A tyrosine on a helix of the target, a DUF3846 domain-containing protein from Curtobacterium, stood out at the binding site: both chains of the starting antibody Fv gathered around it, offering hydrogen bonds and nonpolar contacts. All structures and binding effects described here are computed predictions, and experiments might show otherwise.

Target sequence: MNARESTLQGTREQIGCRLVDVVRLDGRIDAWIDDEGMYAGERNDLATVAAVALGRSRAASPLFGTVLFLTYDEAGDTRSLSPDQYKAVLAAFEHARAALDRAEALTAVFRQQ

Starting Fv: VH: QVQLQESGPGLVKPSETLSLTCTVSGISVSMFIGHWVRQAPGKGLEWLGVITAGGTTIYNTPFTSRLTISVDTSKNQFSLKLSSVTAADTAVYYCARERHKALDHWGQGTLVTVSS VL: EIVLTQSPDFQSVTPKEKVTITCRASQSVMFLLHWYQQKPDQSPKLLIKHASQLLSGIPSRFSGSGSGTDFTLTINSLEAEDAATYYCQQVYYPQHTFGQGTKLEIK

In silico complex, binder last:
Amino acid sequence: MNARESTLQGTREQIGCRLVDVVRLDGRIDAWIDDEGMYAGERNDLATVAAVALGRSRAASPLFGTVLFLTYDEAGDTRSLSPDQYKAVLAAFEHARAALDRAEALTAVFRQQ
Amino acid sequence: QVQLQESGPGLVKPSETLSLTCTVSGISVSMFIGHWVRQAPGKGLEWLGVITAGGTTIYNTPFTSRLTISVDTSKNQFSLKLSSVTAADTAVYYCARERHKALDHWGQGTLVTVSS
Amino acid sequence: EIVLTQSPDFQSVTPKEKVTITCRASQSVMFLLHWYQQKPDQSPKLLIKHASQLLSGIPSRFSGSGSGTDFTLTINSLEAEDAATYYCQQVYYPQHTFGQGTKLEIK
């Protein structure tokens, strides 16, 4: 097994799937996902909103299951995030949590009225 | 290059089981998302169901009691069984491959006639 | 249970005209809608994915637009080879559905 095959297998194991897909985000950040997630996975609203904050189209499909955030070097080889990229992802998730909390609060108000 | 070929009996008697096989080449069926779609003569496309590489199946609602989609990894095939057929099940049956939610490769289709 | 309703069911068209085909979903599918072309006695062929993304090798006269419930396939300058039946397909819900089809014929 060459190094690229071993990296791909590690990514599959971390996500827990056979088929992966890659969603390109801003700042050389890639979101790796289960390509079959819509059929067998659970909606991941937090990662869905975070991906939009990281440059994904707002009209794109929901993400499902575990989402793995990685980067790549100039040769195109997959790498762990840099400290700055990791900070950007954390900020995107903080934004996503706040947005989802706001939506839940609005829903609760309408139901009580 | 991914290629798909449907095979099976072209004539099935009413009340019996329609059984078709899609032979897949160019990719392992264990890394393959497969669909069945049918088209009655002169009519539109009707989605029947999907089987994922992980073995999850989802069927179109009217067919959930009659339809089984399965995979045979040793032959690199996936199959359709539709039980209790009637003349309304007469159609061209297609197998297709999904990549990124789109059906980008289709078999040539096989006509199955349900008749006495 | 998502129903896709295409319009028109049938259209007789003249070469070089602009042709517009619509697809309306009974509920929002965001832009998870594909367009297929099917010529007589042939398998369907994917033209456009995700409402507007033209597949490699498909002529640039084809385009798609829309999101939510209302989608359009446009052929800007129709050619004789475009005579076919066109289907929309939603893939937002795991139980996929096709529109009923729009048949284009050359006058």

The prefixes H: and L: mark the antibody's heavy and light chains, each numbered sequentially rather than by an antibody scheme. Target residues, such as that tyrosine, Y39, carry no prefix. Each design was compared with the parent sequence, meaning the best one up to that point.

## Design 1: H:G54K

In CDR-H2, H:G54 only grazed the target's E36 before it was swapped for lysine. Predicted binding improved, and the swap entered the parent sequence. The lysine formed a hydrogen bond to the backbone of G16, while its own backbone bonded to E36. Its long, flexible side chain probably helped by reaching a target loop that glycine could not.

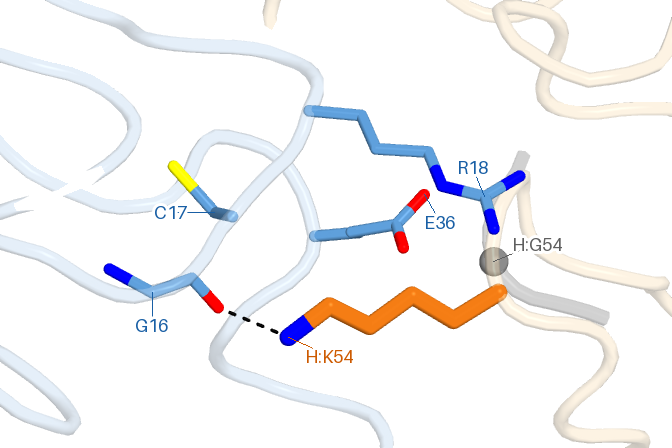
H:G54K near target G16, C17, R18 and E36, with the old residue in gray, the new one in orange and the target's residues in blue. These views use one predicted model apiece and draw its polar contacts as dashes; a bond that most other predictions lack is treated as absent in the text.

## Design 2: H:S30R

Arginine replaced H:S30, a CDR-H1 serine whose backbone hydrogen-bonded to R18. Predicted binding was essentially unchanged, so the serine stayed. The backbone bond survived, as might be expected of a contact that needs no particular side chain. The new positive charge lay close to that of R18, which may have offset any benefit of the added length.

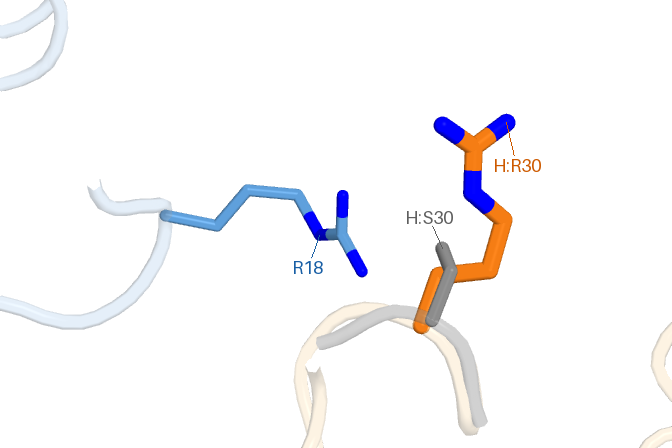
H:S30R beside target R18.

## Design 3: H:H100T

H:H100 in CDR-H3 rested against D21 and hydrogen-bonded to it, while its backbone bonded to D35. Swapping it for threonine reduced predicted binding. Only the backbone bond to D35 remained. Threonine can form hydrogen bonds too, but it was probably too short to reach the aspartate that the histidine ring had engaged.

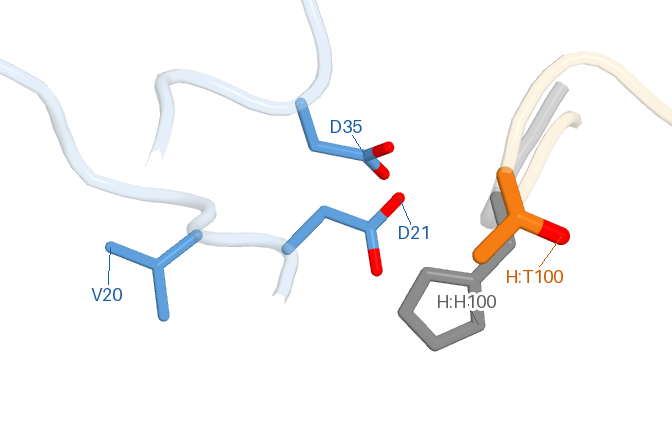
H:H100T with target V20, D21 and D35.

## Design 4: H:V50D

This swap put aspartate in place of H:V50, a CDR-H2 valine lying against Y39. Predicted binding was sharply reduced, and the complex could no longer be modelled with confidence. A likely cause was the cost of burying a carboxylate, which would have to shed water to sit beside an aromatic ring.

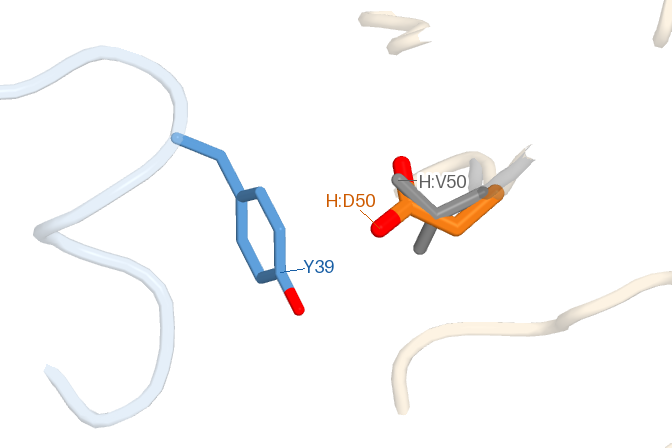
H:V50D near target Y39, overlaid on the parent's pose.

## Design 5: H:K54H

Histidine was tried at H:K54, where lysine bonded to the G16 backbone and, through its own backbone, to E36. The result was reduced predicted binding. Histidine made a hydrogen bond to E36, but the link to G16 vanished, as did the neighboring backbone bond from H:A53 to R18. This suggested that lysine's reach mattered more than simply having a polar side chain here.

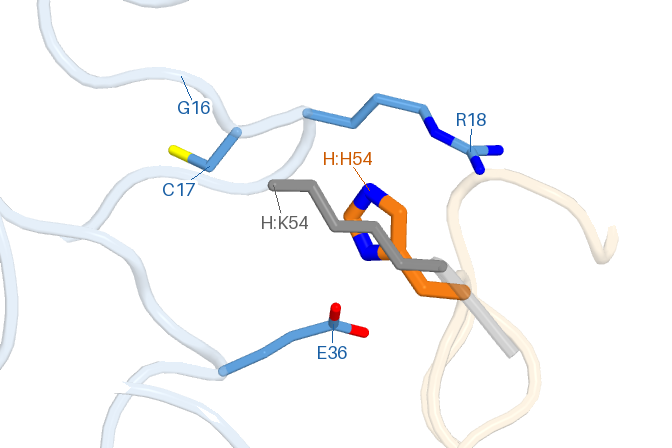
H:K54H among target G16, C17, R18 and E36.

## Design 6: H:T52L

H:T52, nestled against E36 and Y39 in CDR-H2, became leucine. Predicted binding was greatly reduced, with no reliable placement of the antibody on the target. Leucine is larger than threonine and lacks its hydroxyl, so it may have been a poor fit for a snug, partly polar space.

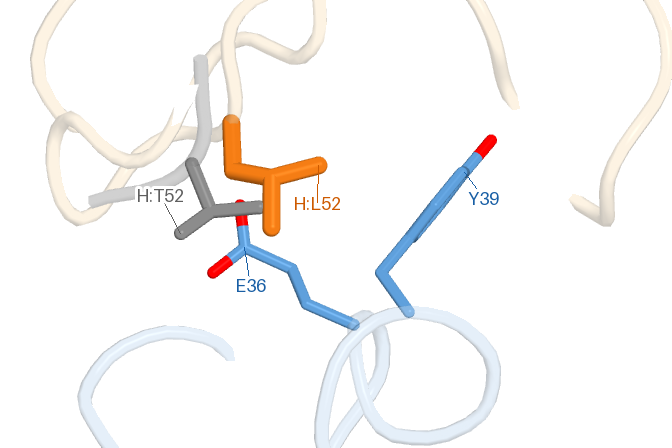
H:T52L with target E36 and Y39.

## Design 7: H:I33D + H:R99H

Aspartate replaced H:I33 of CDR-H1, which leaned on L19 and E36. Histidine replaced H:R99 of CDR-H3, which formed a salt bridge with D35 and a hydrogen bond to the V20 backbone. Together the swaps reduced predicted binding severely and left no trustworthy model of the complex. Aspartate could have repelled E36, and the shorter, mostly neutral histidine could have lost the salt bridge, but the pair did not separate these effects.

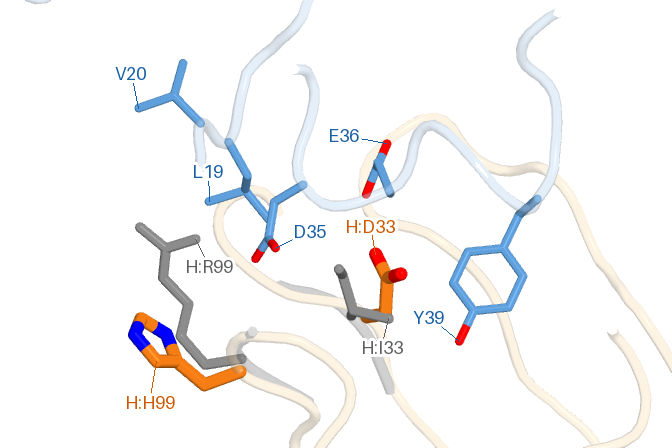
H:I33D + H:R99H overlaid on the parent's pose, with target L19, V20, D35, E36 and Y39.

## Design 8: H:F32Y

A swap to tyrosine added a hydroxyl to H:F32, a CDR-H1 residue in only faint contact with L19. Predicted binding was strongly reduced. The tyrosine stayed just as marginal to L19, and H:A53 lost its backbone bond to R18. These contacts hardly explained so large an effect; the hydroxyl may have disturbed the packing that supports the antibody's loops.

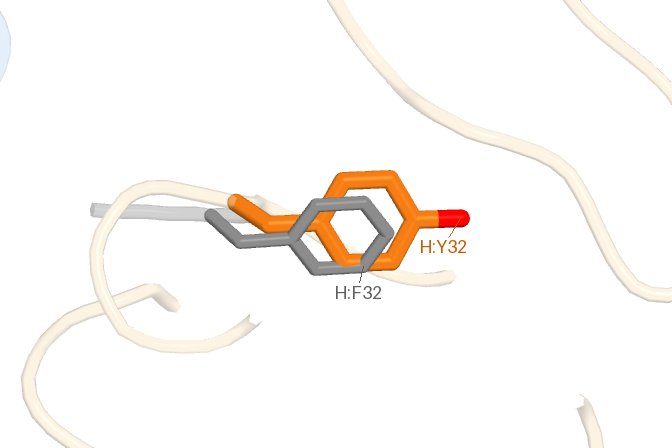
Close-up of H:F32Y, with no target residue near enough to be drawn.

## Design 9: H:A53K + H:K101L

H:A53 in CDR-H2, whose backbone bonded to R18 and E36, became lysine, and H:K101 in CDR-H3, which lay along M38, became leucine. A large reduction in predicted binding followed, and the binding geometry became uncertain. Lysine might have crowded the close backbone approach at H:53 or been repelled by R18, although the leucine could also have been responsible.

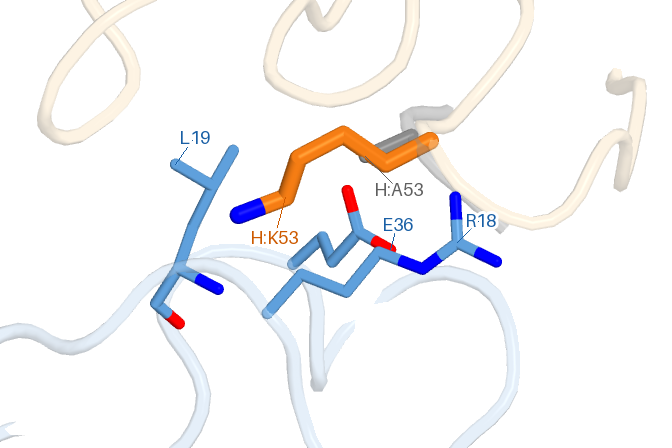
H:A53K overlaid on the parent's pose, near target R18, L19 and E36.

## Design 10: L:M30Y

In CDR-L1, tyrosine took the place of L:M30, which touched A60 in the parent. This improved predicted binding, and the swap was carried forward alongside H:G54K. The ring spread across A59, A60, S61 and P62, while H:T56 eased away from A40 elsewhere. A loop of such small residues leaves an accessible surface, which a broad, rigid ring probably covered better than flexible methionine.

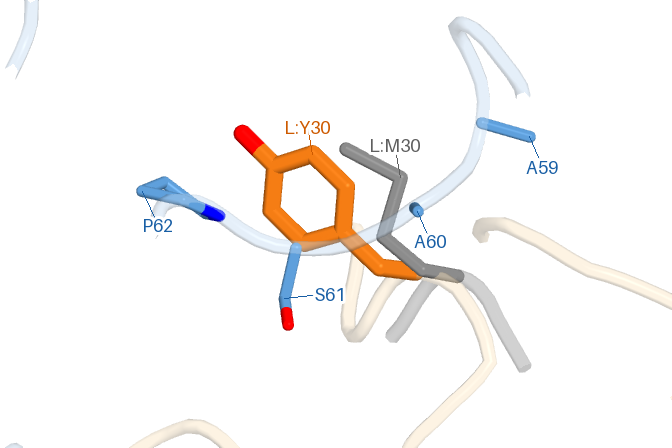
L:M30Y beside target A59, A60, S61 and P62.

## Design 11: H:K101E + L:Y92I

Glutamate reversed the charge of H:K101, next to M38, while isoleucine replaced L:Y92, a CDR-L3 residue resting on S61 and P62. Predicted binding was much reduced. The glutamate still met M38 but sat near the acidic D21 and D35, and the isoleucine found no lasting contact. L:P94 also lost M38, while L:F31 picked up S57. Charge repulsion and the missing aromatic ring were both plausible causes.

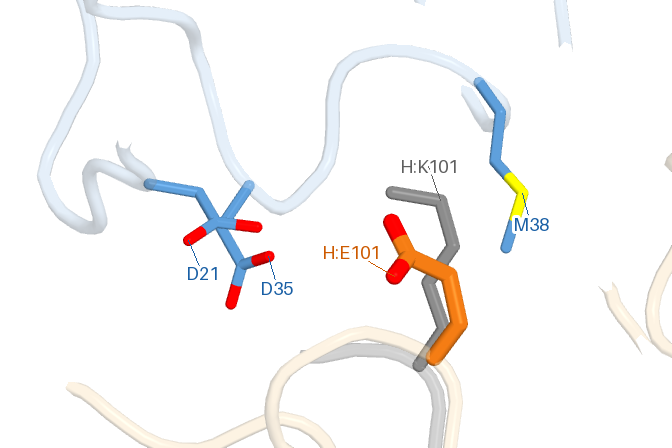
H:K101E with target D21, D35 and M38.

## Design 12: H:T52Y + L:F31V

Here H:T52, the neighbor of E36 and Y39, became tyrosine, and L:F31, which covered A59 and A60 from CDR-L1, became valine. The combination reduced predicted binding steeply, and no dependable bound arrangement emerged. As with leucine earlier, extra bulk at H:52 may not have fitted. The cost of shrinking L:F31 could not be judged separately.

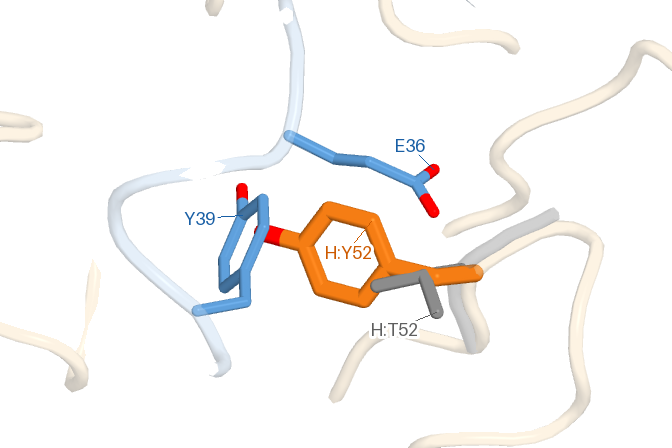
H:T52Y near target E36 and Y39, overlaid on the parent's pose.

## Design 13: H:S30T + H:I33F

Both swaps fell in CDR-H1: threonine for H:S30, with its backbone bond to R18, and phenylalanine for H:I33, which contacted L19 and E36. Predicted binding was reduced.

The threonine merely brushed R18 and L19. The phenylalanine kept isoleucine's partners and added D35 and Y39, and CDR-H2 gained contacts with L19 and E36. However, H:M31 lost R18, and H:R99 lost both its D35 salt bridge and its bond to V20. The larger ring may have displaced that arginine, trading valuable polar interactions for extra packing, though neither swap was tested alone.

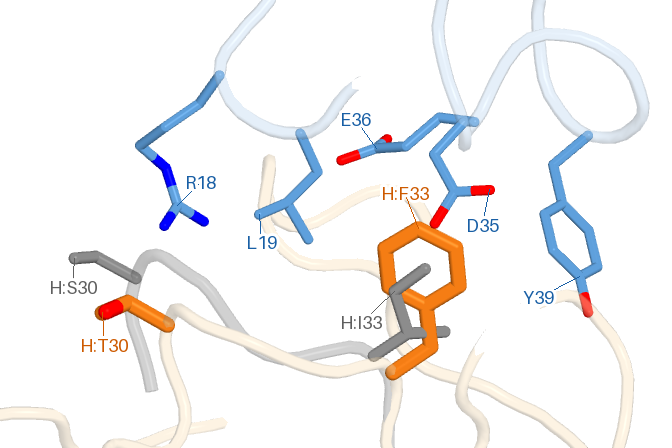
H:S30T + H:I33F with target R18, L19, D35, E36 and Y39.

## Design 14: H:I33N

On its own, H:I33 was swapped for asparagine, placing a polar group of similar size where isoleucine met L19 and E36. Predicted binding was heavily reduced, and the antibody had no well-defined position on the target. Since asparagine is neutral, charge repulsion was not needed for a large loss here. Taken with the aspartate and phenylalanine designs, this pointed to a preference for a medium-sized hydrophobic side chain.

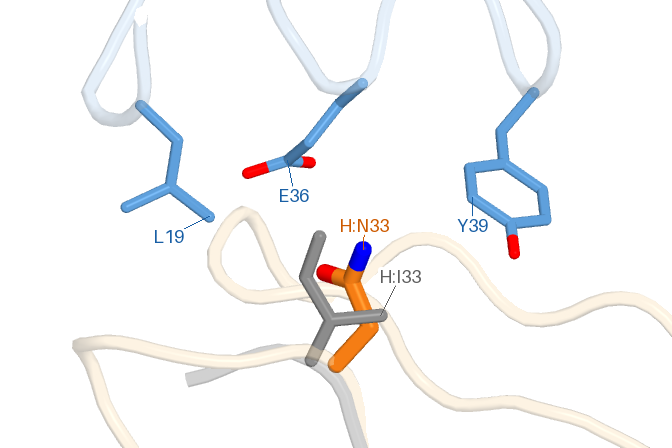
H:I33N near target L19, E36 and Y39.

## Design 15: H:I58L + H:R99A

Leucine replaced H:I58, which flanked Y39 from CDR-H2, and alanine replaced H:R99, the partner of D35 and the V20 backbone. The pair reduced predicted binding. Leucine only skimmed Y39, and alanine kept just a trace of contact with D35. Although H:A53 gained L19, L:Y30 lost S61 and P62, and L:F31 lost A60. Loosening the heavy chain's hold through either swap may thus have shifted the light chain too.

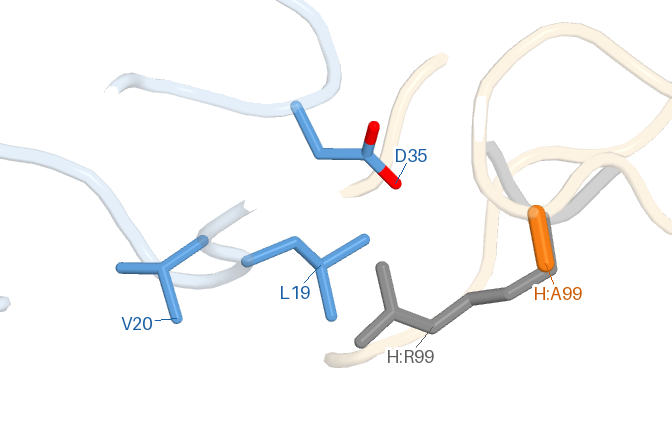
H:R99A with target L19, V20 and D35.

## Design 16: H:T56K + L:V91A

H:T56 in CDR-H2, at the fringe of Y39 and A40, became lysine, and L:V91 in CDR-L3, at the fringe of M38, became alanine. Predicted binding was improved, and both swaps joined the parent sequence. The lysine made only glancing contact with Y39, as did the alanine with M38, so the contacts did not explain the gain. Added positive charge near an acidic site or a subtle easing of loop packing might have contributed, but neither swap could be credited alone.

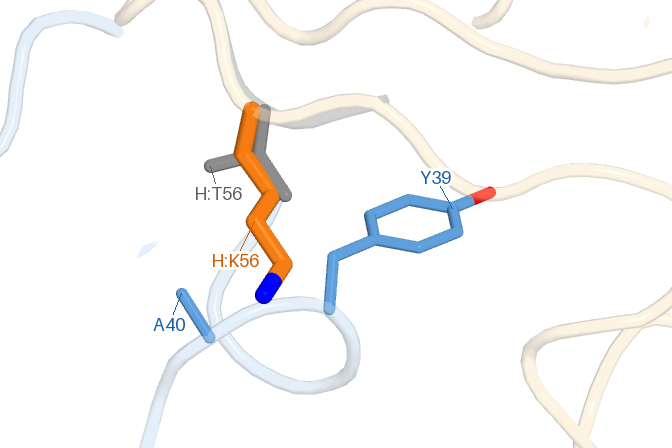
H:T56K near target Y39 and A40.

## Design 17: L:Y93V

Valine was substituted for L:Y93, a CDR-L3 residue that scarcely reached M38. This left predicted binding about unchanged, and the swap was not kept. Valine was equally peripheral to M38, while L:F31 gained a contact with S57. The ring at L:93 apparently contributed little to the interface.

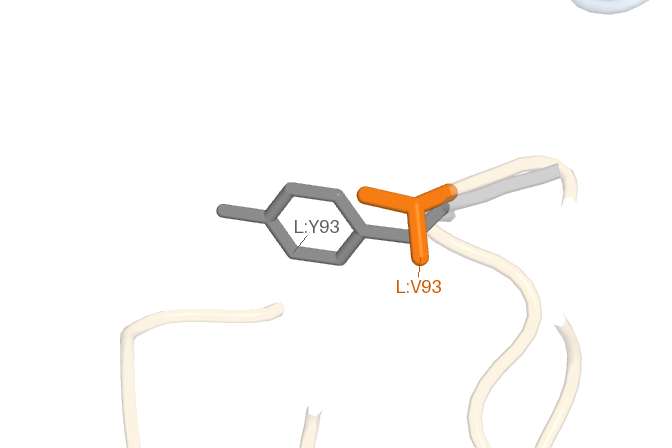
Close-up of L:Y93V, with no target residue within drawing distance.

## The resulting sequence

The best design overall was design 16, carrying H:G54K + H:T56K + L:M30Y + L:V91A. Its predicted binding was greatly improved over the starting Fv, and its interface was modelled with confidence.

Final Fv: VH: QVQLQESGPGLVKPSETLSLTCTVSGISVSMFIGHWVRQAPGKGLEWLGVITAKGKTIYNTPFTSRLTISVDTSKNQFSLKLSSVTAADTAVYYCARERHKALDHWGQGTLVTVSS VL: EIVLTQSPDFQSVTPKEKVTITCRASQSVYFLLHWYQQKPDQSPKLLIKHASQLLSGIPSRFSGSGSGTDFTLTINSLEAEDAATYYCQQAYYPQHTFGQGTKLEIK

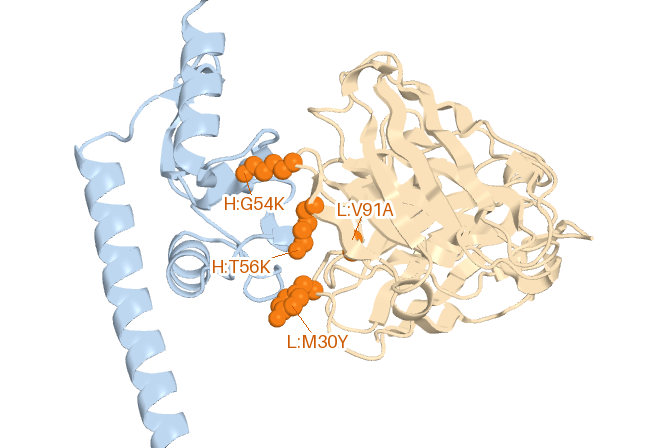
The whole final complex, with the target in pale blue, the antibody in pale orange and the side chains that differ from the start as orange spheres.

## What the predictions favored

Around Y39, the predictions favored a close-fitting, largely nonpolar cradle of H:V50, H:T52, H:I58 and L:P94, with hydrogen bonds from H:E98 and L:H96. Next to it, L19 and E36 were best served by a medium-sized hydrophobic residue, H:I33.

The acidic D21 and D35 suited hydrogen-bond donors and positive charge in CDR-H3, supplied by H:R99 and H:H100, with H:K101 nearby against M38. Backbone bonds from H:S30 and H:A53 held R18, and a long lysine at H:54 reached G16. On the light-chain side, the favored arrangement covered the loop from A59 to P62 with the aromatic rings of L:Y30, L:F31 and L:Y92. H:S30 and the peripheral H:56, L:91 and L:93 left some room for variation.

Single swaps argued against an acid at H:50, more bulk at H:52, a polar residue at H:33, a short side chain at H:100 and a hydroxyl on H:F32. Paired swaps cautioned, less certainly, against enlarging H:A53, making H:101 acidic, or gaining extra packing at the expense of the salt bridge between H:R99 and D35.